An antibody Fv against a glutaredoxin family protein from Bacillota

The binder covers a surface of mixed character on this glutaredoxin family protein. One part is a charged and polar loop leading into a histidine-rich helix. Beside it, glycine-containing loops combine exposed backbone with the aliphatic side chains of the neighbouring helix and strand.

Target: MKKITIYIRDNCIHCHHAKSWLTENSVNFEEKNISSNKEYLEELETQKINGVPYTIWTDDTTNTNGAILGFNPMKFKKEFT

Starting Fv: VH: EVQLVESGGGLIQPGGSLRLSCVVSGFSFLFSDDSWIRQAPGKGLEWVSVIYDFEIIAYADSVKGRFTISRDSSQNTLYLQMNSLRAEDTAVYYCARDSVTAEAWGQGTLVTVSS VL: DIQMTQSPSPLSASVGDRVTITCQASQDIDIFLNWYQQKPGKAPKLLIHDASKLRAGVPSRFSGSGSGTDFTFTISSLQPEDIATYYCQQLDPDSSTFGGGTKVEIK

Residues are numbered sequentially along each chain, not by an antibody scheme. All structures here are models, and the effect of each change is inferred from how the predicted interface is rated, not from measurement.

At the start, the heavy chain faces the target's loops through F31 in CDR-H1 and D53 and F54 in CDR-H2. Heavy-chain D33 forms a salt bridge with target R9, and heavy-chain D98 hydrogen-bonds to target N11. Heavy-chain Y52 and light-chain F32 and P93 meet the helix bearing target I13, H14, H16 and H17. Each variant is compared with the reference, the best design so far, which is initially the starting Fv.

We begin with heavy-chain D53L. The aspartate rests on target G51 and hydrogen-bonds to the backbone of target V52. The variant is predicted to bind more weakly. Leucine still reaches G51, but the hydrogen bond is gone and heavy-chain F54 loses touch with V52. New contacts elsewhere, including a salt bridge from heavy-chain D98 to target R9, do not compensate. Exposed backbone probably needs a polar partner here.

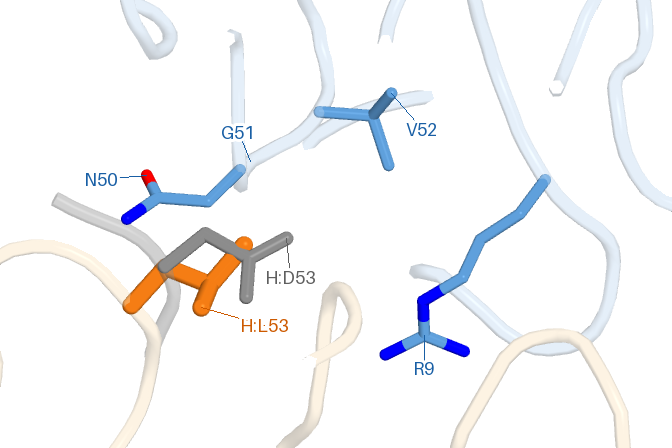
Heavy-chain D53L near target R9, N50, G51 and V52, with the old side chain in gray, the new one in orange and target residues in blue. Each close-up shows one of several predicted models, with close polar atoms joined by dashes; some don't hold up in repeat predictions, and the text doesn't count them.

Heavy-chain D53I replaces the same aspartate, partner to target G51 and V52, with a side chain that branches closer to the backbone. This too is a predicted loss. Isoleucine keeps only G51, and heavy-chain F54 again loses V52, although heavy-chain F31 gains backbone hydrogen bonds to target R9 and N50. Neither hydrocarbon shape can supply the side-chain hydrogen bond, which is the likely common cause.

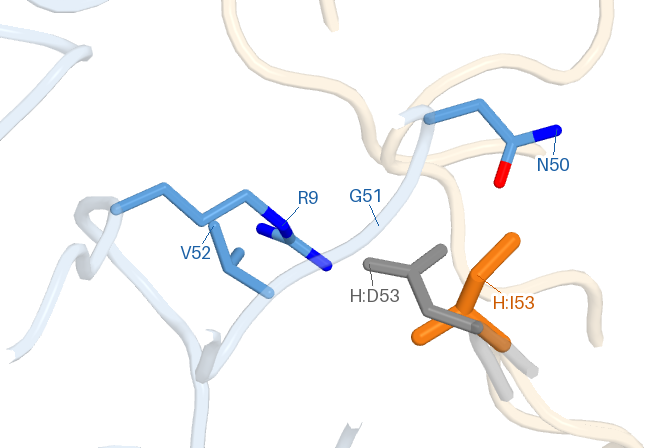
Heavy-chain D53I with target R9, N50, G51 and V52.

Next door, heavy-chain F54N changes a ring that lies across target G51, V52, L69 and G70. The model predicts weaker binding. Asparagine touches only G70. Glycines leave room for a flat ring to approach the backbone, while valine and leucine offer nonpolar surface, and a short amide seems unable to cover such a patch.

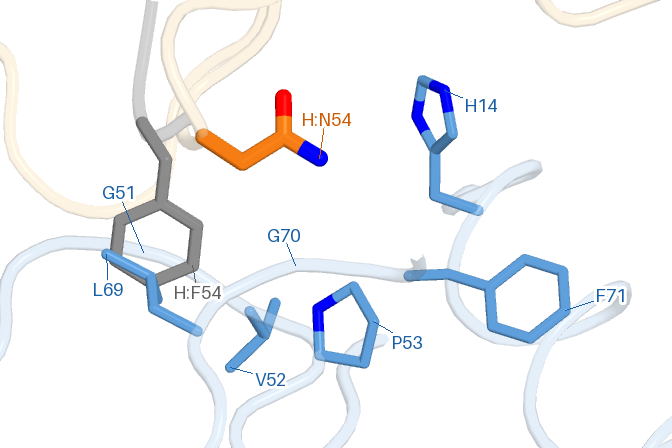
Heavy-chain F54N among target G51, V52, L69 and G70.

Heavy-chain F31M alters the phenylalanine that nestles among target I34, L41, L44, N50, G51 and V52. Predicted binding is about the same, so the reference stands. Methionine retains I34, L44, N50 and G51 while giving up L41 and V52. A flexible hydrophobic chain apparently fills enough of this site to stand in for a ring.

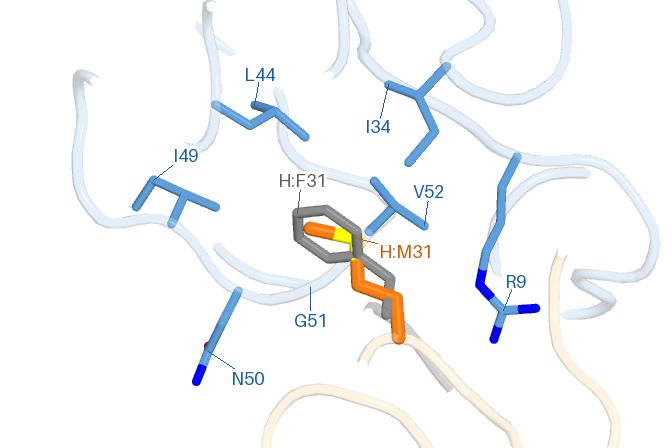
Heavy-chain F31M among target I34, L44, N50, G51 and V52.

In heavy-chain S32T/Y52W, the old serine only grazes target R9, and the old tyrosine lies against target I13 and H14. Together the changes make little predicted difference and are not kept. Threonine remains marginal, and tryptophan meets the same residues as tyrosine. Heavy-chain D33 loses its salt bridge to R9 while contacts appear elsewhere, with target D10, N50 and V52. Both changes look tolerated, though opposing effects could be cancelling.

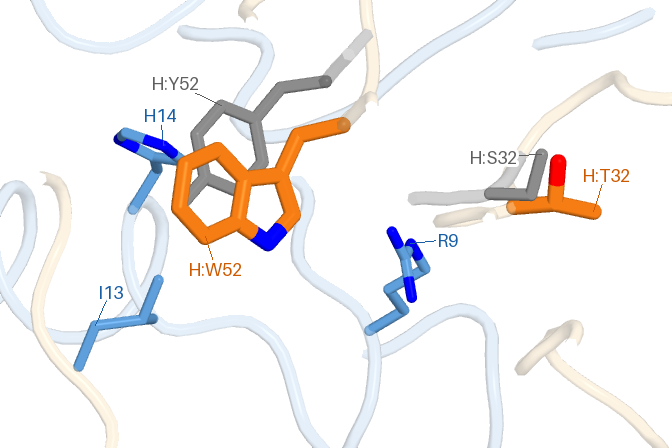
Heavy-chain S32T/Y52W with target R9, I13 and H14.

The next variant joins heavy-chain F54R to light-chain F32Y. The heavy-chain ring covers target G51, V52, L69 and G70, and the light-chain ring meets target I13, H16 and H17. The result is a large predicted loss. The model cannot place the binder with confidence, so there are no new contacts to interpret, and this variant alone cannot show which change is responsible.

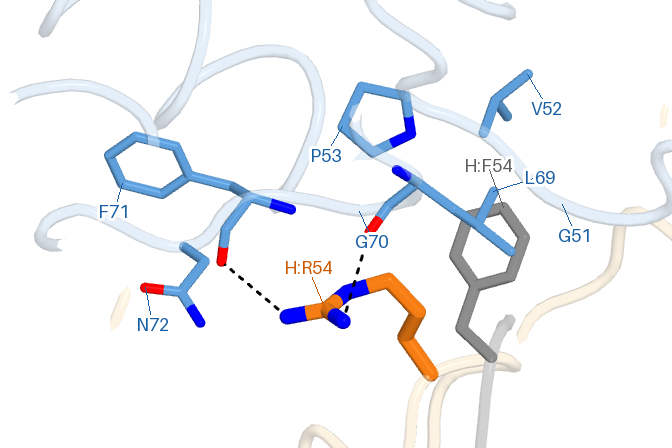
Heavy-chain F54R with target G51, V52, L69 and G70.

Heavy-chain S99T adds a methyl group to a CDR-H3 serine that just brushes target R9. Predicted binding is essentially unchanged, and serine stays. Threonine makes the same faint contact, so the methyl group presumably finds little to engage.

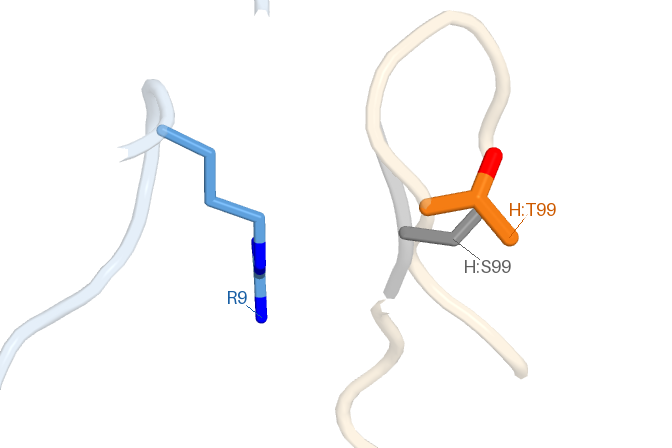
Heavy-chain S99T beside target R9.

Now heavy-chain F54R is made alone, removing the ring from target G51, V52, L69 and G70. It is predicted to bind much more weakly. Again no reliable pose emerges. Arginine is thus sufficient for a loss of this size, and light-chain F32Y remains unjudged. A long, charged side chain is plausibly a poor match for a patch with no acidic partner.

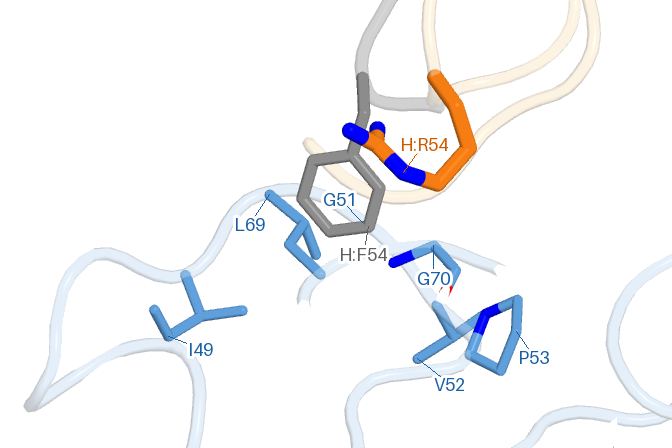
Heavy-chain F54R with target I49, G51, V52, L69 and G70.

Light-chain D92S changes a CDR-L3 aspartate at the fringe of target I13 and H17. This variant is predicted to bind more tightly and becomes the reference. Serine only skims I13, so the contacts do not explain the gain. One possibility is that a small neutral group is easier to accommodate than a carboxylate, which is costly to shield from water without a partner.

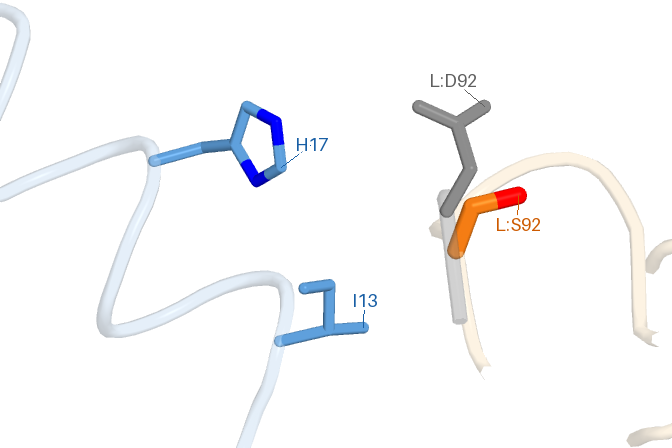
Light-chain D92S near target I13 and H17.

With light-chain S92 in place, heavy-chain L30S/S32W changes a leucine that now leans on target N50 and the serine at the edge of target R9. Predicted binding falls sharply. The new serine holds no consistent contact, and tryptophan, for all its size, hardly meets R9. Losing the leucine may matter, or the bulky ring may disturb CDR-H1 next to F31, but the pair does not separate these explanations.

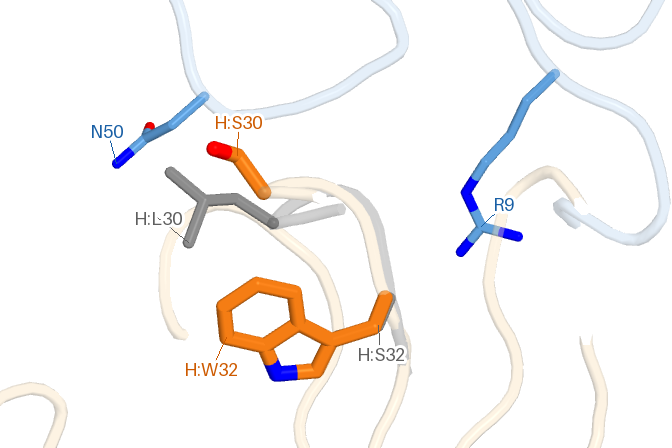
Heavy-chain L30S/S32W with target R9 and N50.

Heavy-chain F54R is next combined with light-chain P93S. In this reference the phenylalanine reaches target I49 as well as G51, V52, L69 and G70, while the proline sits against target I13, H14 and H17. A large predicted loss follows. The binder's placement is too uncertain to read. Since arginine alone has already done as much, we learn nothing separate about the serine.

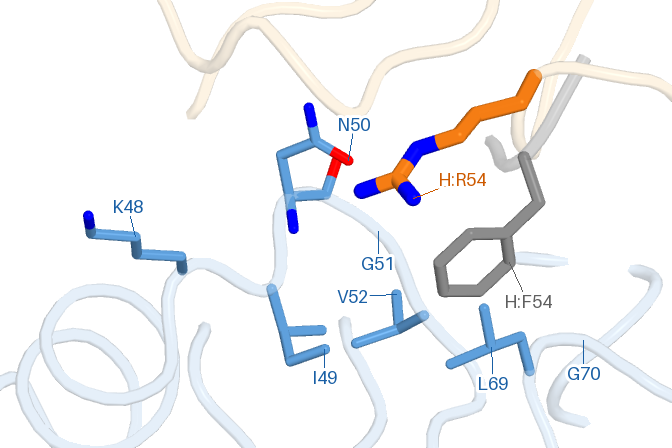
Heavy-chain F54R, with the variant laid onto the earlier design's pose, near target I49, G51, V52, L69 and G70.

Light-chain L91S shortens a leucine that has only glancing contact with target I13. The variant is predicted to bind more weakly. Serine's contact is similarly faint, so the interface offers no clear explanation. The leucine may help support CDR-L3 or the junction between the two chains.

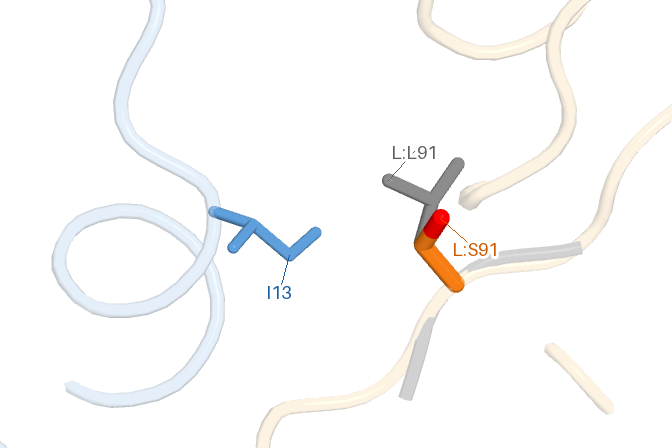
Light-chain L91S near target I13, with the old binder laid onto the new pose.

Heavy-chain F54R now appears alone in the light-chain S92 background, replacing the ring on target I49, G51, V52, L69 and G70. Predicted binding is far weaker. Once more the model settles on no trustworthy pose, so the improvement in the light chain does not rescue arginine here.

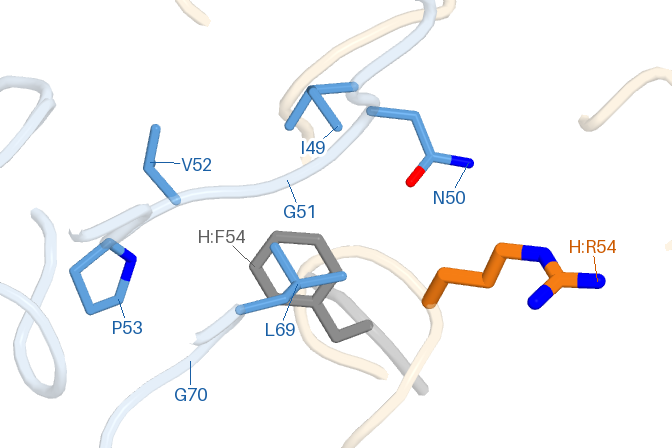
Heavy-chain F54R with target I49, G51, V52, L69 and G70.

Heavy-chain Y52L puts an aliphatic side chain in place of the tyrosine on target I13 and H14. The outcome is a predicted loss. Leucine touches H14 but not I13, and heavy-chain F54 slips away from target I49. Given that tryptophan was tolerated in a paired change, a flat aromatic ring may suit the neighbouring histidine better than a branched chain does.

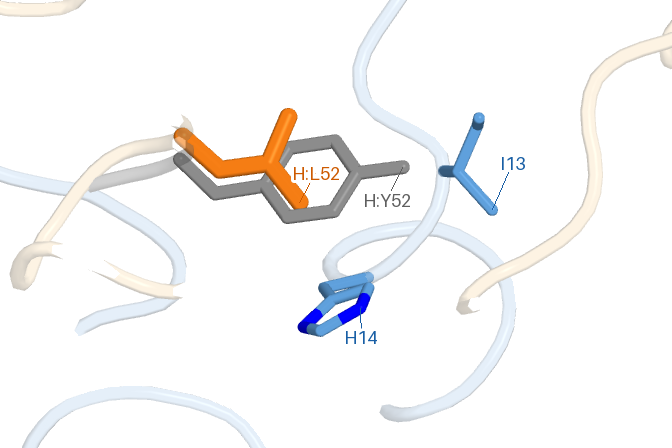
Heavy-chain Y52L beside target I13 and H14.

Light-chain F32N/P93L changes both the phenylalanine, now against target I13 and H16, and the proline against target I13, H14 and H17. The pair gives a predicted gain and is carried forward in the new reference. Each new side chain keeps its predecessor's partners. Heavy-chain I56 additionally meets target H14, and light-chain framework residue H49 meets target D10 and N11, while heavy-chain F54 loses I49. The Fv may be seated better along the helix and the loop before it, but neither change can be credited individually.

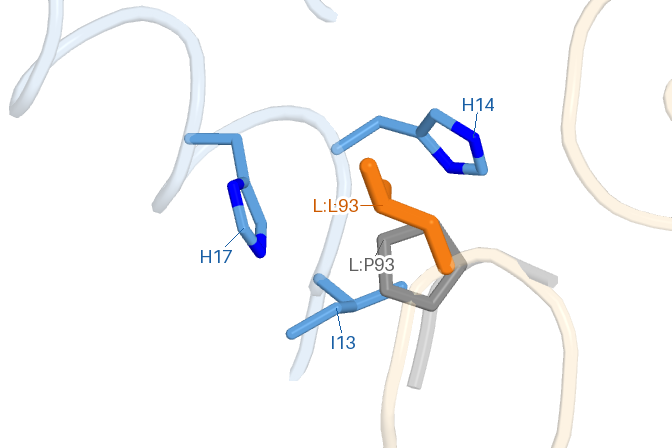
Light-chain P93L with target I13, H14 and H17.

On this reference, heavy-chain F54N again replaces the ring spanning target G51, V52, L69 and G70. Weaker binding is predicted. Asparagine keeps only G70, and heavy-chain D53 no longer nestles against V52. The added contacts elsewhere apparently cannot substitute for covering this patch.

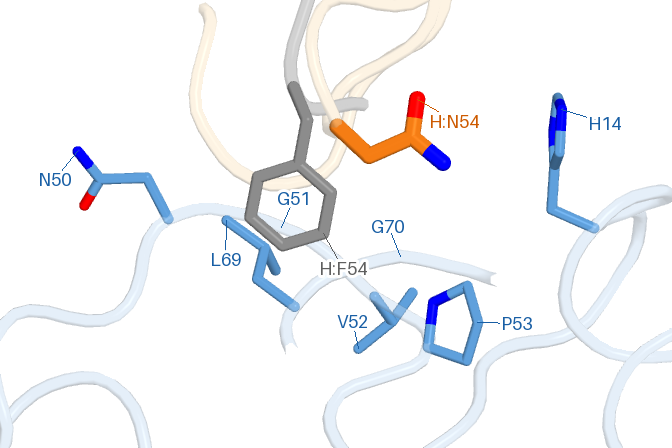
Heavy-chain F54N among target G51, V52, L69 and G70.

Heavy-chain D53N changes an aspartate that now forms a salt bridge with target R9, besides touching target G51 and V52 and hydrogen-bonding to the V52 backbone. Predicted binding holds about level, and the reference keeps aspartate. Asparagine preserves the G51 contact and the hydrogen bond. Its salt bridge is lost, but heavy-chain D98 takes one up with R9. Set beside leucine and isoleucine, this suggests that hydrogen bonding matters more than charge at this position.

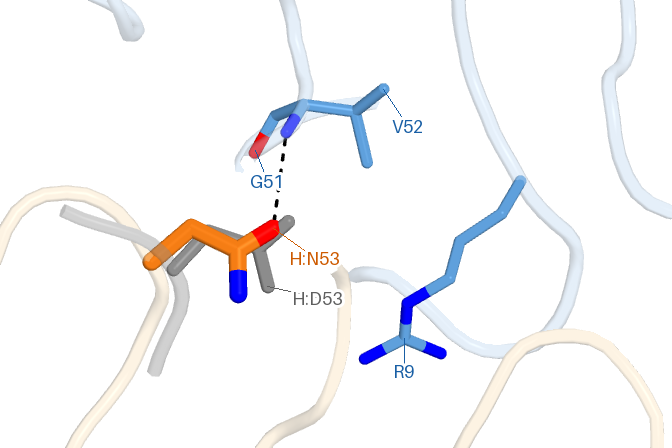
Heavy-chain D53N with target R9, G51 and V52.

Heavy-chain Y52H substitutes a smaller, polar ring for the tyrosine against target I13 and H14. It is predicted to bind more tightly and becomes the reference. Histidine touches only H14, just as leucine did, so losing I13 cannot by itself explain leucine's result. A compact aromatic ring may pair especially well with the target histidine, though the contacts do not establish why it surpasses tyrosine.

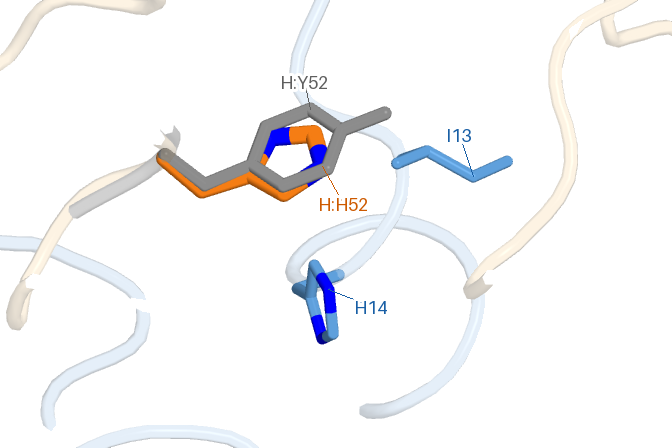
Heavy-chain Y52H beside target I13 and H14.

The best design overall carries heavy-chain Y52H and light-chain F32N/D92S/P93L. It is predicted to bind much more tightly than the starting Fv, and its interface is modelled with confidence.

Final Fv: VH: EVQLVESGGGLIQPGGSLRLSCVVSGFSFLFSDDSWIRQAPGKGLEWVSVIHDFEIIAYADSVKGRFTISRDSSQNTLYLQMNSLRAEDTAVYYCARDSVTAEAWGQGTLVTVSS VL: DIQMTQSPSPLSASVGDRVTITCQASQDIDINLNWYQQKPGKAPKLLIHDASKLRAGVPSRFSGSGSGTDFTFTISSLQPEDIATYYCQQLSLDSSTFGGGTKVEIK

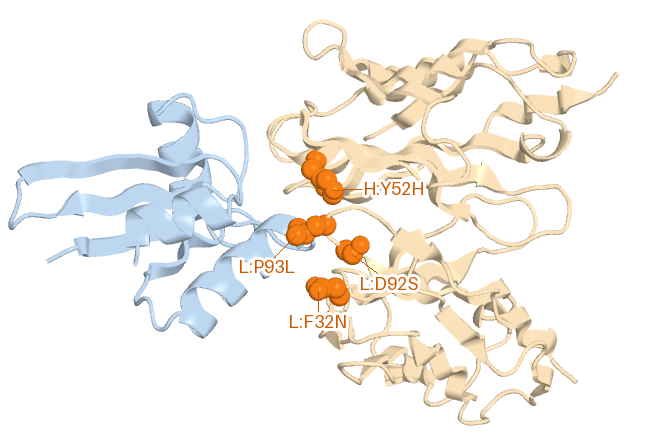
The whole final complex, with the target in pale blue, the binder in pale orange and side chains that differ from the start as orange spheres.

On the target's glycine-containing loops, the predictions favor nonpolar cover combined with a hydrogen bond to the backbone. Heavy-chain position 54 does best with phenylalanine over target G51, V52, L69 and G70. Position 53 needs a small polar group, aspartate or asparagine, for the V52 backbone. Position 31 takes a large hydrophobic residue, phenylalanine or methionine, against target I34 and L44. Nearby, target R9 is met by heavy-chain D33 and D53, and target N11 by hydrogen bonds from heavy-chain D98 and light-chain N34, although D33, D98 and N34 were never varied.

Along the histidine-rich helix, the predictions favor an aromatic ring at heavy-chain position 52 facing target H14, with histidine the best tried. They also favor serine over aspartate at light-chain position 92, and light-chain N32 and L93 as a pair. In the final model, N32 hydrogen-bonds to target H16 and L93 lies against target H14 and H17.

The predictions argue most strongly against arginine at heavy-chain position 54 and the heavy-chain L30S/S32W combination. They also disfavor asparagine at heavy-chain position 54, aliphatic side chains at heavy-chain positions 52 and 53, and trimming light-chain L91 to serine.